The target is an HNH endonuclease family protein from Streptomyces, possibly just one domain of it, and the starting design is a minibinder of 64 residues. The structures and binding effects described here are all computed estimates, and none is a measurement.

Target: MTQDGQCRATVGSWRSAYDGAVLDAASKVDIDHVVPLKEAWRSGASQWTTADRRAFANDLAHSQLIAVSAHSNRAKSDRDPSDWQPDLASYRCTYARAWISVKHAYALTTDEEERAALTGMLATCA

Starting design: DDDEAAETLARRLYAEVRDFEPDEEEAAEVAEEVLDKMPERFRNGEIREFLRRARREAAEFLRR

The binder has three helices. The first runs past the target's S27, D30 and L37. The second sets acidic side chains around the target's R54, then continues toward its I31, L60, L65 and I66. The third rests on the target's W14, A26, S27, V29 and I31. Each mutant makes one change to the best design so far.

## Mutant 1: I47→P

The binder's I47, in the third helix, lies against the target's W14 and V29. With proline here, the design is predicted to bind far worse. The binder shifts, P47 only grazes the target's L60, and binder F50 leaves target S27, although some contacts form elsewhere. Proline probably both distorts the helix and covers less of the hydrophobic patch.

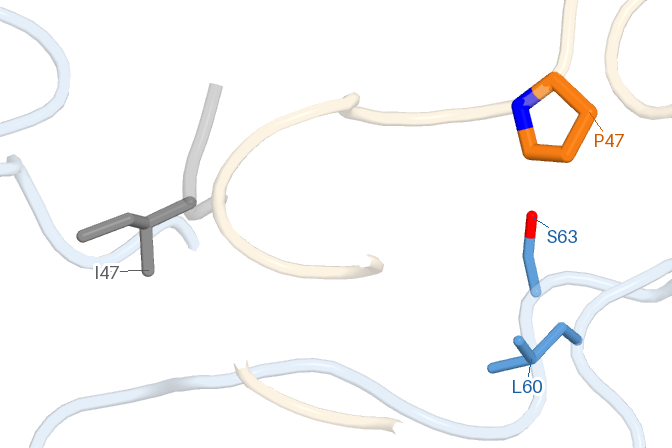
I47→P near target L60 and S63, with the old binder laid onto the new pose, the old side chain gray, the new one orange and target residues blue. The close-ups each come from a single predicted structure, whose polar contacts are dashed; the discussion ignores those that don't recur across predictions.

## Mutant 2: N44→A

N44, in the loop before the binder's third helix, hydrogen-bonds to the backbone of the target's T10. Alanine is predicted to weaken binding greatly. It merely brushes the target's G12 and S13, the binder moves, and F50 again loses target S27. The asparagine's hydrogen bond, which a methyl group cannot make, may hold this end in position.

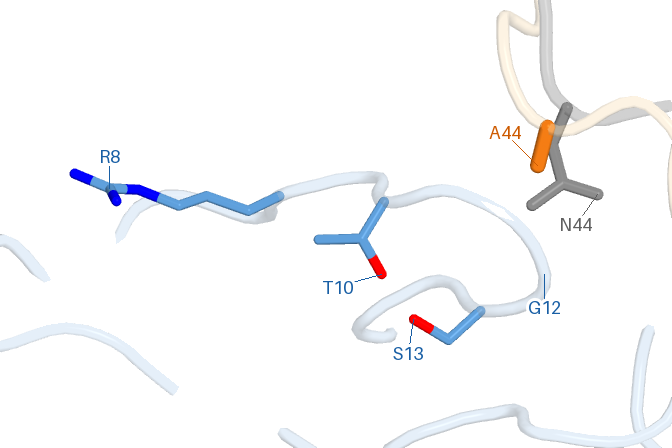
N44→A with target R8, T10, G12 and S13.

## Mutant 3: L35→E

L35, in the binder's second helix, has only a glancing contact with the target's I31. The glutamate mutant is far inferior by the score and has no reliable bound arrangement. So faint a contact hardly explains this. The leucine may instead support the binder's own hydrophobic packing, where a charge would be costly.

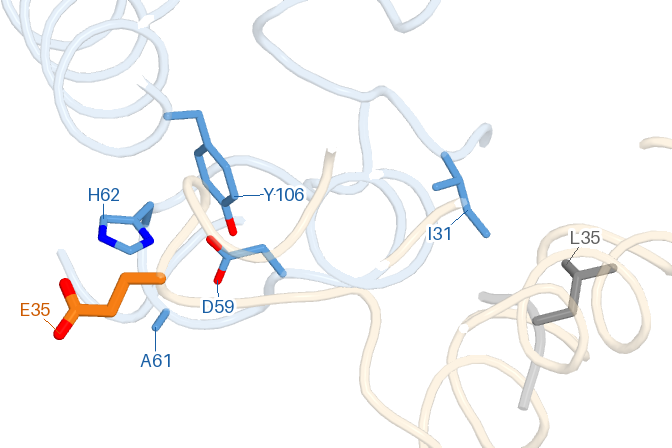
L35→E overlaid on the earlier pose, with target I31, D59, A61, H62 and Y106.

## Mutant 4: E26→R

The binder's E26, early in the second helix, rests on the target's T50 and forms a salt bridge with its R54. Reversing the charge is predicted to impair binding severely, and the binder can no longer be placed with confidence. The likely cause is that attraction to R54 turns into repulsion between arginines.

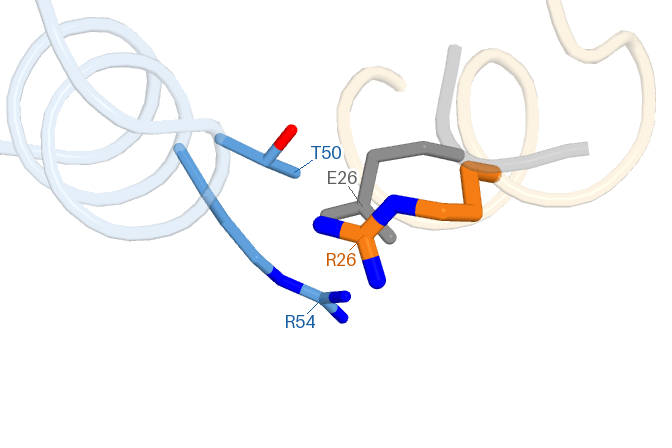
E26→R overlaid on the earlier pose, with target T50 and R54.

## Mutant 5: L35→A

This time the binder's L35, at the fringe of the target's I31, becomes small and uncharged. The mutant is predicted to bind much more weakly, with no dependable pose. Since alanine fares like glutamate, charge cannot be the whole explanation. Leucine's hydrophobic bulk is probably needed, perhaps to keep the binder's helices together.

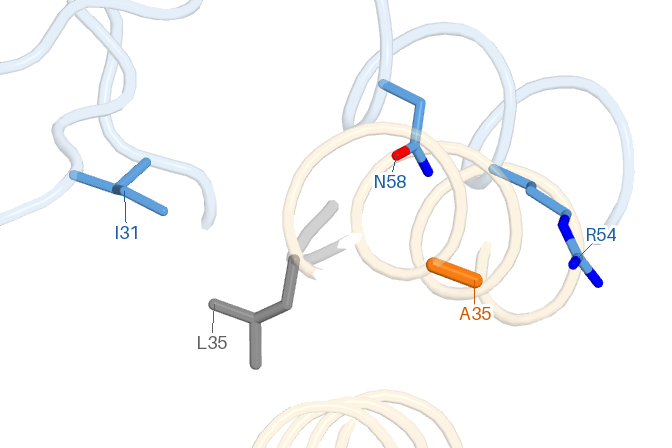
L35→A overlaid on the earlier pose, with target I31, R54 and N58.

## Mutant 6: E16→S

E16, in the binder's first helix, leans on the target's L37. Serine leaves predicted binding about the same, and the change is not kept. S16 hardly reaches L37, while binder F20 picks up target W41 and A57, and binder V34 picks up target L65. The glutamate had no salt bridge to the target to lose, and the new contacts may offset its packing.

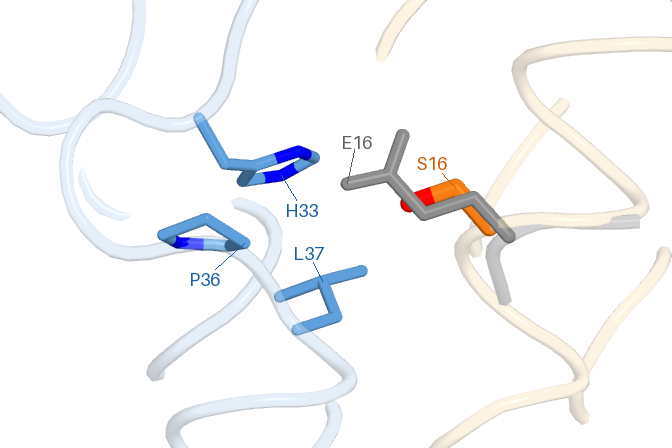
E16→S with target H33, P36 and L37.

## Mutant 7: F20→H

The binder's F20 ends the first helix, nestled among the target's L37, A45, R53 and F56, with a backbone hydrogen bond to R53. Histidine is predicted to bind far worse, and no convincing complex emerges. It retains a ring, but a smaller, more polar one, which presumably suits this largely hydrophobic pocket poorly.

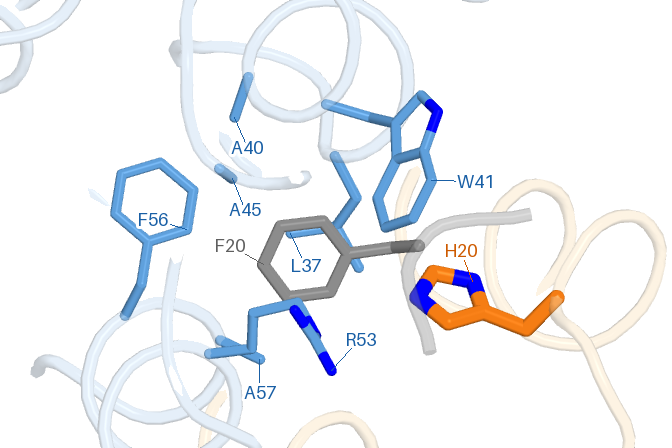
F20→H overlaid on the earlier pose, with target residues including L37, A45, R53 and F56.

## Mutant 8: V30→P

V30, midway along the binder's second helix, sits against the target's R54. Proline is predicted to weaken binding sharply, leaving the pose uncertain. Having no backbone amide hydrogen, it probably kinks the helix that presents the binder's E26, E29 and E33 to that arginine.

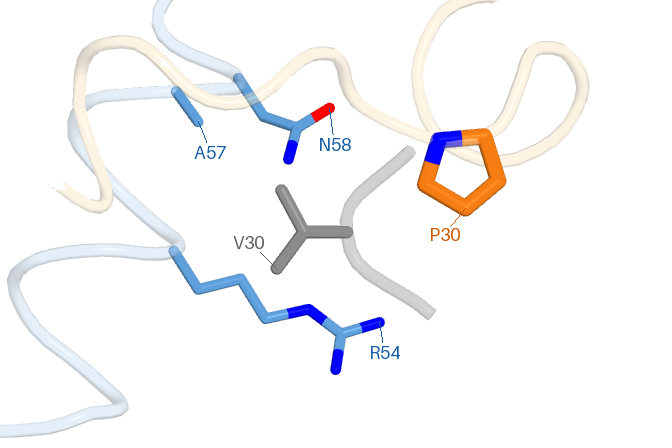
V30→P overlaid on the earlier pose, with target R54, A57 and N58.

## Mutant 9: F20→R

Arginine now replaces the binder's F20 in the pocket lined by the target's L37, A45, R53 and F56. By the score this mutant is far inferior, and it yields no trustworthy pose. It would put a positive charge among hydrophobic groups and next to R53. Together with histidine, this suggests that the pocket prefers a large nonpolar side chain.

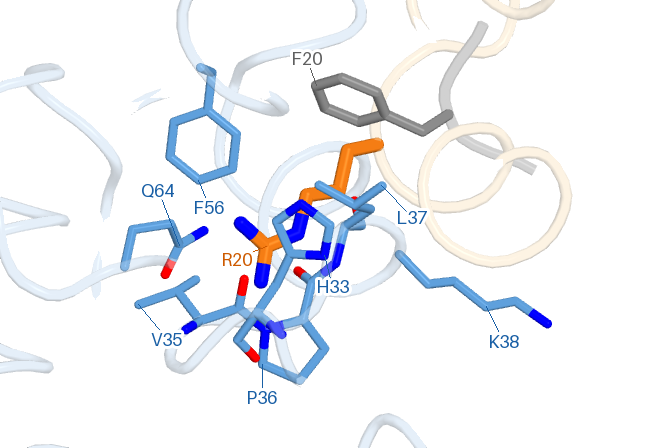
F20→R overlaid on the earlier pose, with target residues including H33, L37, K38 and F56.

## Mutant 10: R43→G

R43, in the loop between the binder's second and third helices, has no consistent contact with the target. Glycine is predicted to improve binding, and this mutant becomes the best design so far. G43 only skims the target's A9, too little to explain the gain. Glycine may let the loop turn more easily, or simply remove a bulky charge that has no target partner.

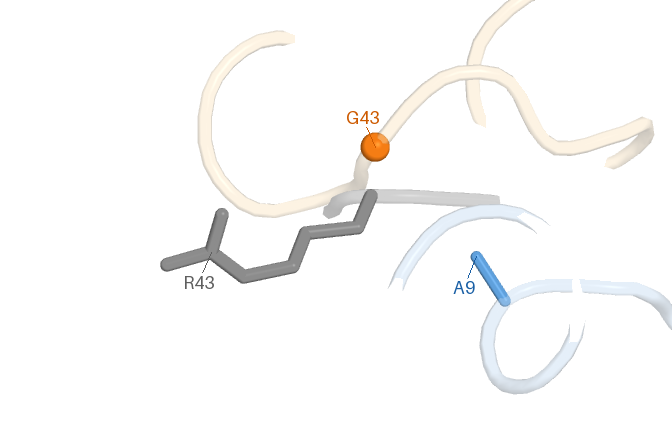
R43→G with target A9.

## Mutant 11: E21→H

The binder's E21, in the loop after the first helix, forms a salt bridge with the target's R53. With G43 carried forward, histidine at 21 is predicted to bind much more weakly, and the binder's placement becomes unreliable. Histidine offers no negative charge, so loss of the salt bridge is the likely reason.

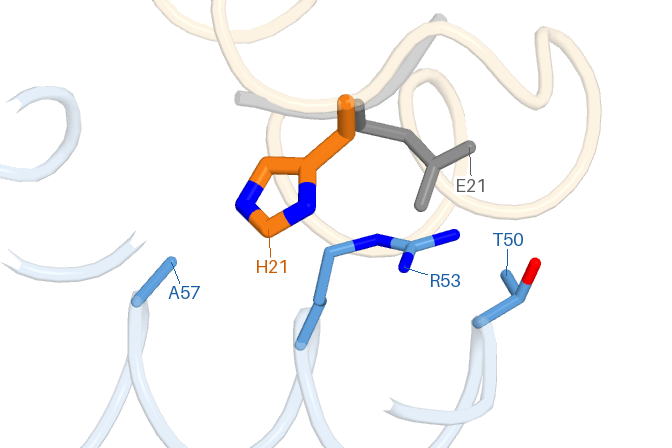
E21→H overlaid on the earlier pose, with target T50, R53 and A57.

## Mutant 12: F50→S

F50, in the binder's third helix, covers the target's A26 and S27. Serine is predicted to impair binding heavily. S50 scarcely meets A26, and the surrounding contacts rearrange. Some appear, such as binder F42 with target V29, but binder E16, I47 and L51 lose target L37, W14 and I31, respectively. The broad ring may help seat the whole helix.

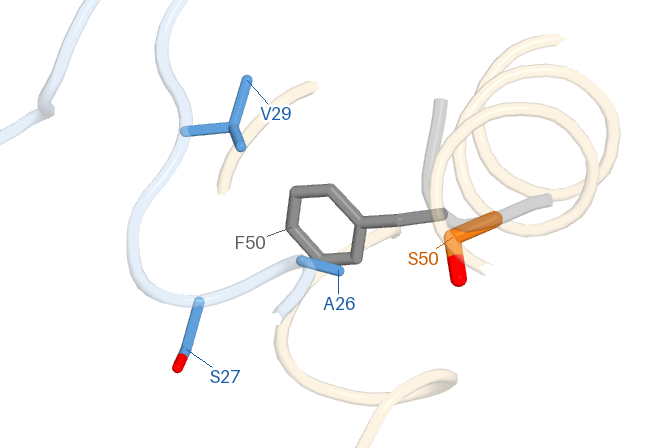
F50→S with target A26, S27 and V29.

## Mutant 13: E33→Q

The binder's E33, in the second helix, pairs with the charge of the target's R54 and lies against its N58. The glutamine mutant is predicted to bind far worse and has no well-defined pose. Glutamine is nearly the same size and shape, which points to the negative charge as the important feature.

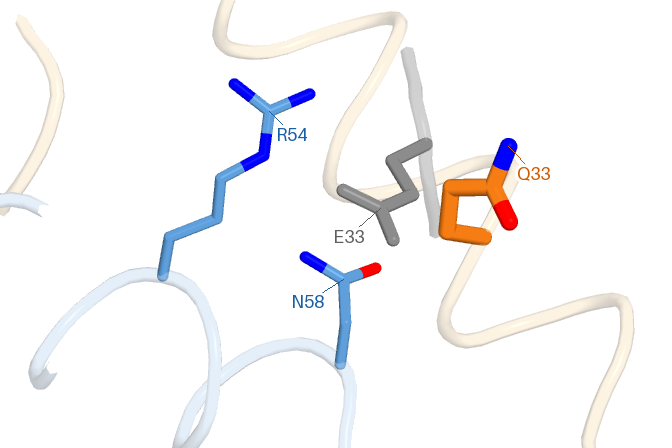
E33→Q overlaid on the earlier pose, with target R54 and N58.

## Mutant 14: F50→I

Here the binder's F50, over the target's A26 and S27, gives way to another hydrophobic residue. Isoleucine is far inferior by the score, with no credible bound structure. Hydrophobicity alone seems insufficient: both isoleucine and serine lack the reach and flat face of the phenyl ring.

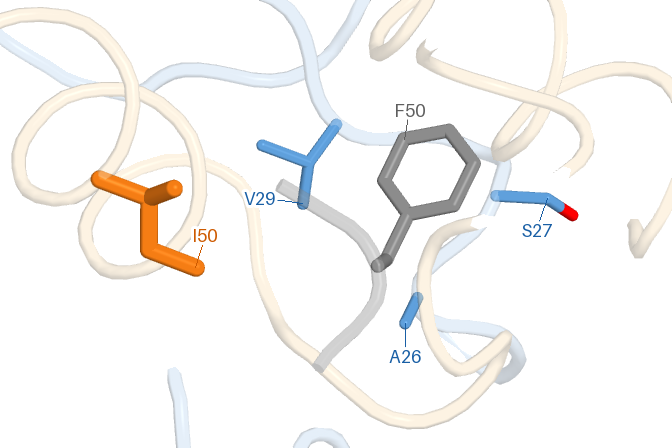
F50→I overlaid on the earlier pose, with target A26, S27 and V29.

## Mutant 15: V30→I

The binder's V30, against the target's R54, grows by one carbon. This is predicted to strengthen binding, and the design with I30 and G43 is now the best so far. I30 still lies on R54, while binder E21 gains a hydrogen bond to target T50 and binder R41 a salt bridge to target D4. Isoleucine keeps valine's branching next to the backbone and may fill the space better, subtly adjusting how the binder sits.

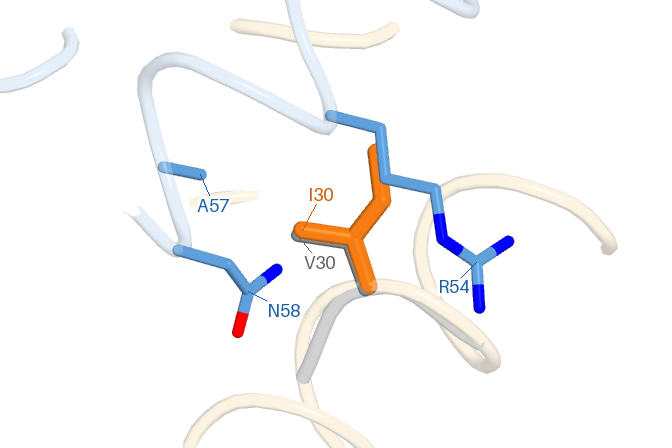
V30→I with target R54, A57 and N58.

## Mutant 16: I30→L

The binder's I30, resting on the target's R54, is exchanged for its isomer. Leucine is predicted to bind much more weakly, so isoleucine stays. L30 reaches target A57 as well as R54, but binder V17 loses target L37, binder V34 loses target I31, and the salt bridge from binder R41 to target D4 disappears. Leucine branches farther from the backbone and may nudge the helix out of place.

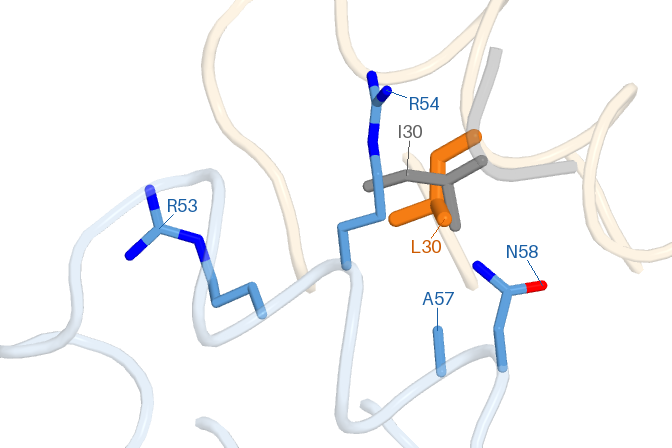
I30→L with target R53, R54, A57 and N58.

## What the target wants

The best design overall carries R43→G and V30→I. It is predicted to bind far better than the starting design, with a confidently modelled interface.

Final design: DDDEAAETLARRLYAEVRDFEPDEEEAAEIAEEVLDKMPERFGNGEIREFLRRARREAAEFLRR

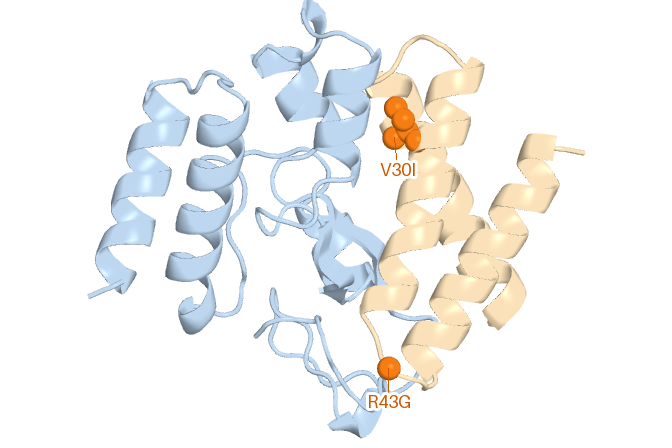
The final complex, with the target pale blue, the binder pale orange and the side chains that differ from the start as orange spheres.

The predictions favor acidic binder residues facing the target's arginines: E21 for R53, and E26 and E33 for R54. Between the latter two, position 30 does best with isoleucine, ahead of valine.

They also favor nonpolar side chains of particular shapes: binder F20 in the pocket of target L37, A45, R53 and F56, binder F50 over target A26 and S27, and binder I47 on target W14 and V29. Leucine is preferred at binder position 35 despite its minimal contact. In the binder's second loop, N44 is worth keeping and glycine beats arginine at 43, while position 16 in the first helix tolerates serine.

The changes to avoid, by these predictions, are removing or reversing the negative charges facing R53 and R54, putting polar residues at 20, shrinking the side chains at 35 and 50, placing proline in the contacting helices, and treating leucine as interchangeable with isoleucine at 30.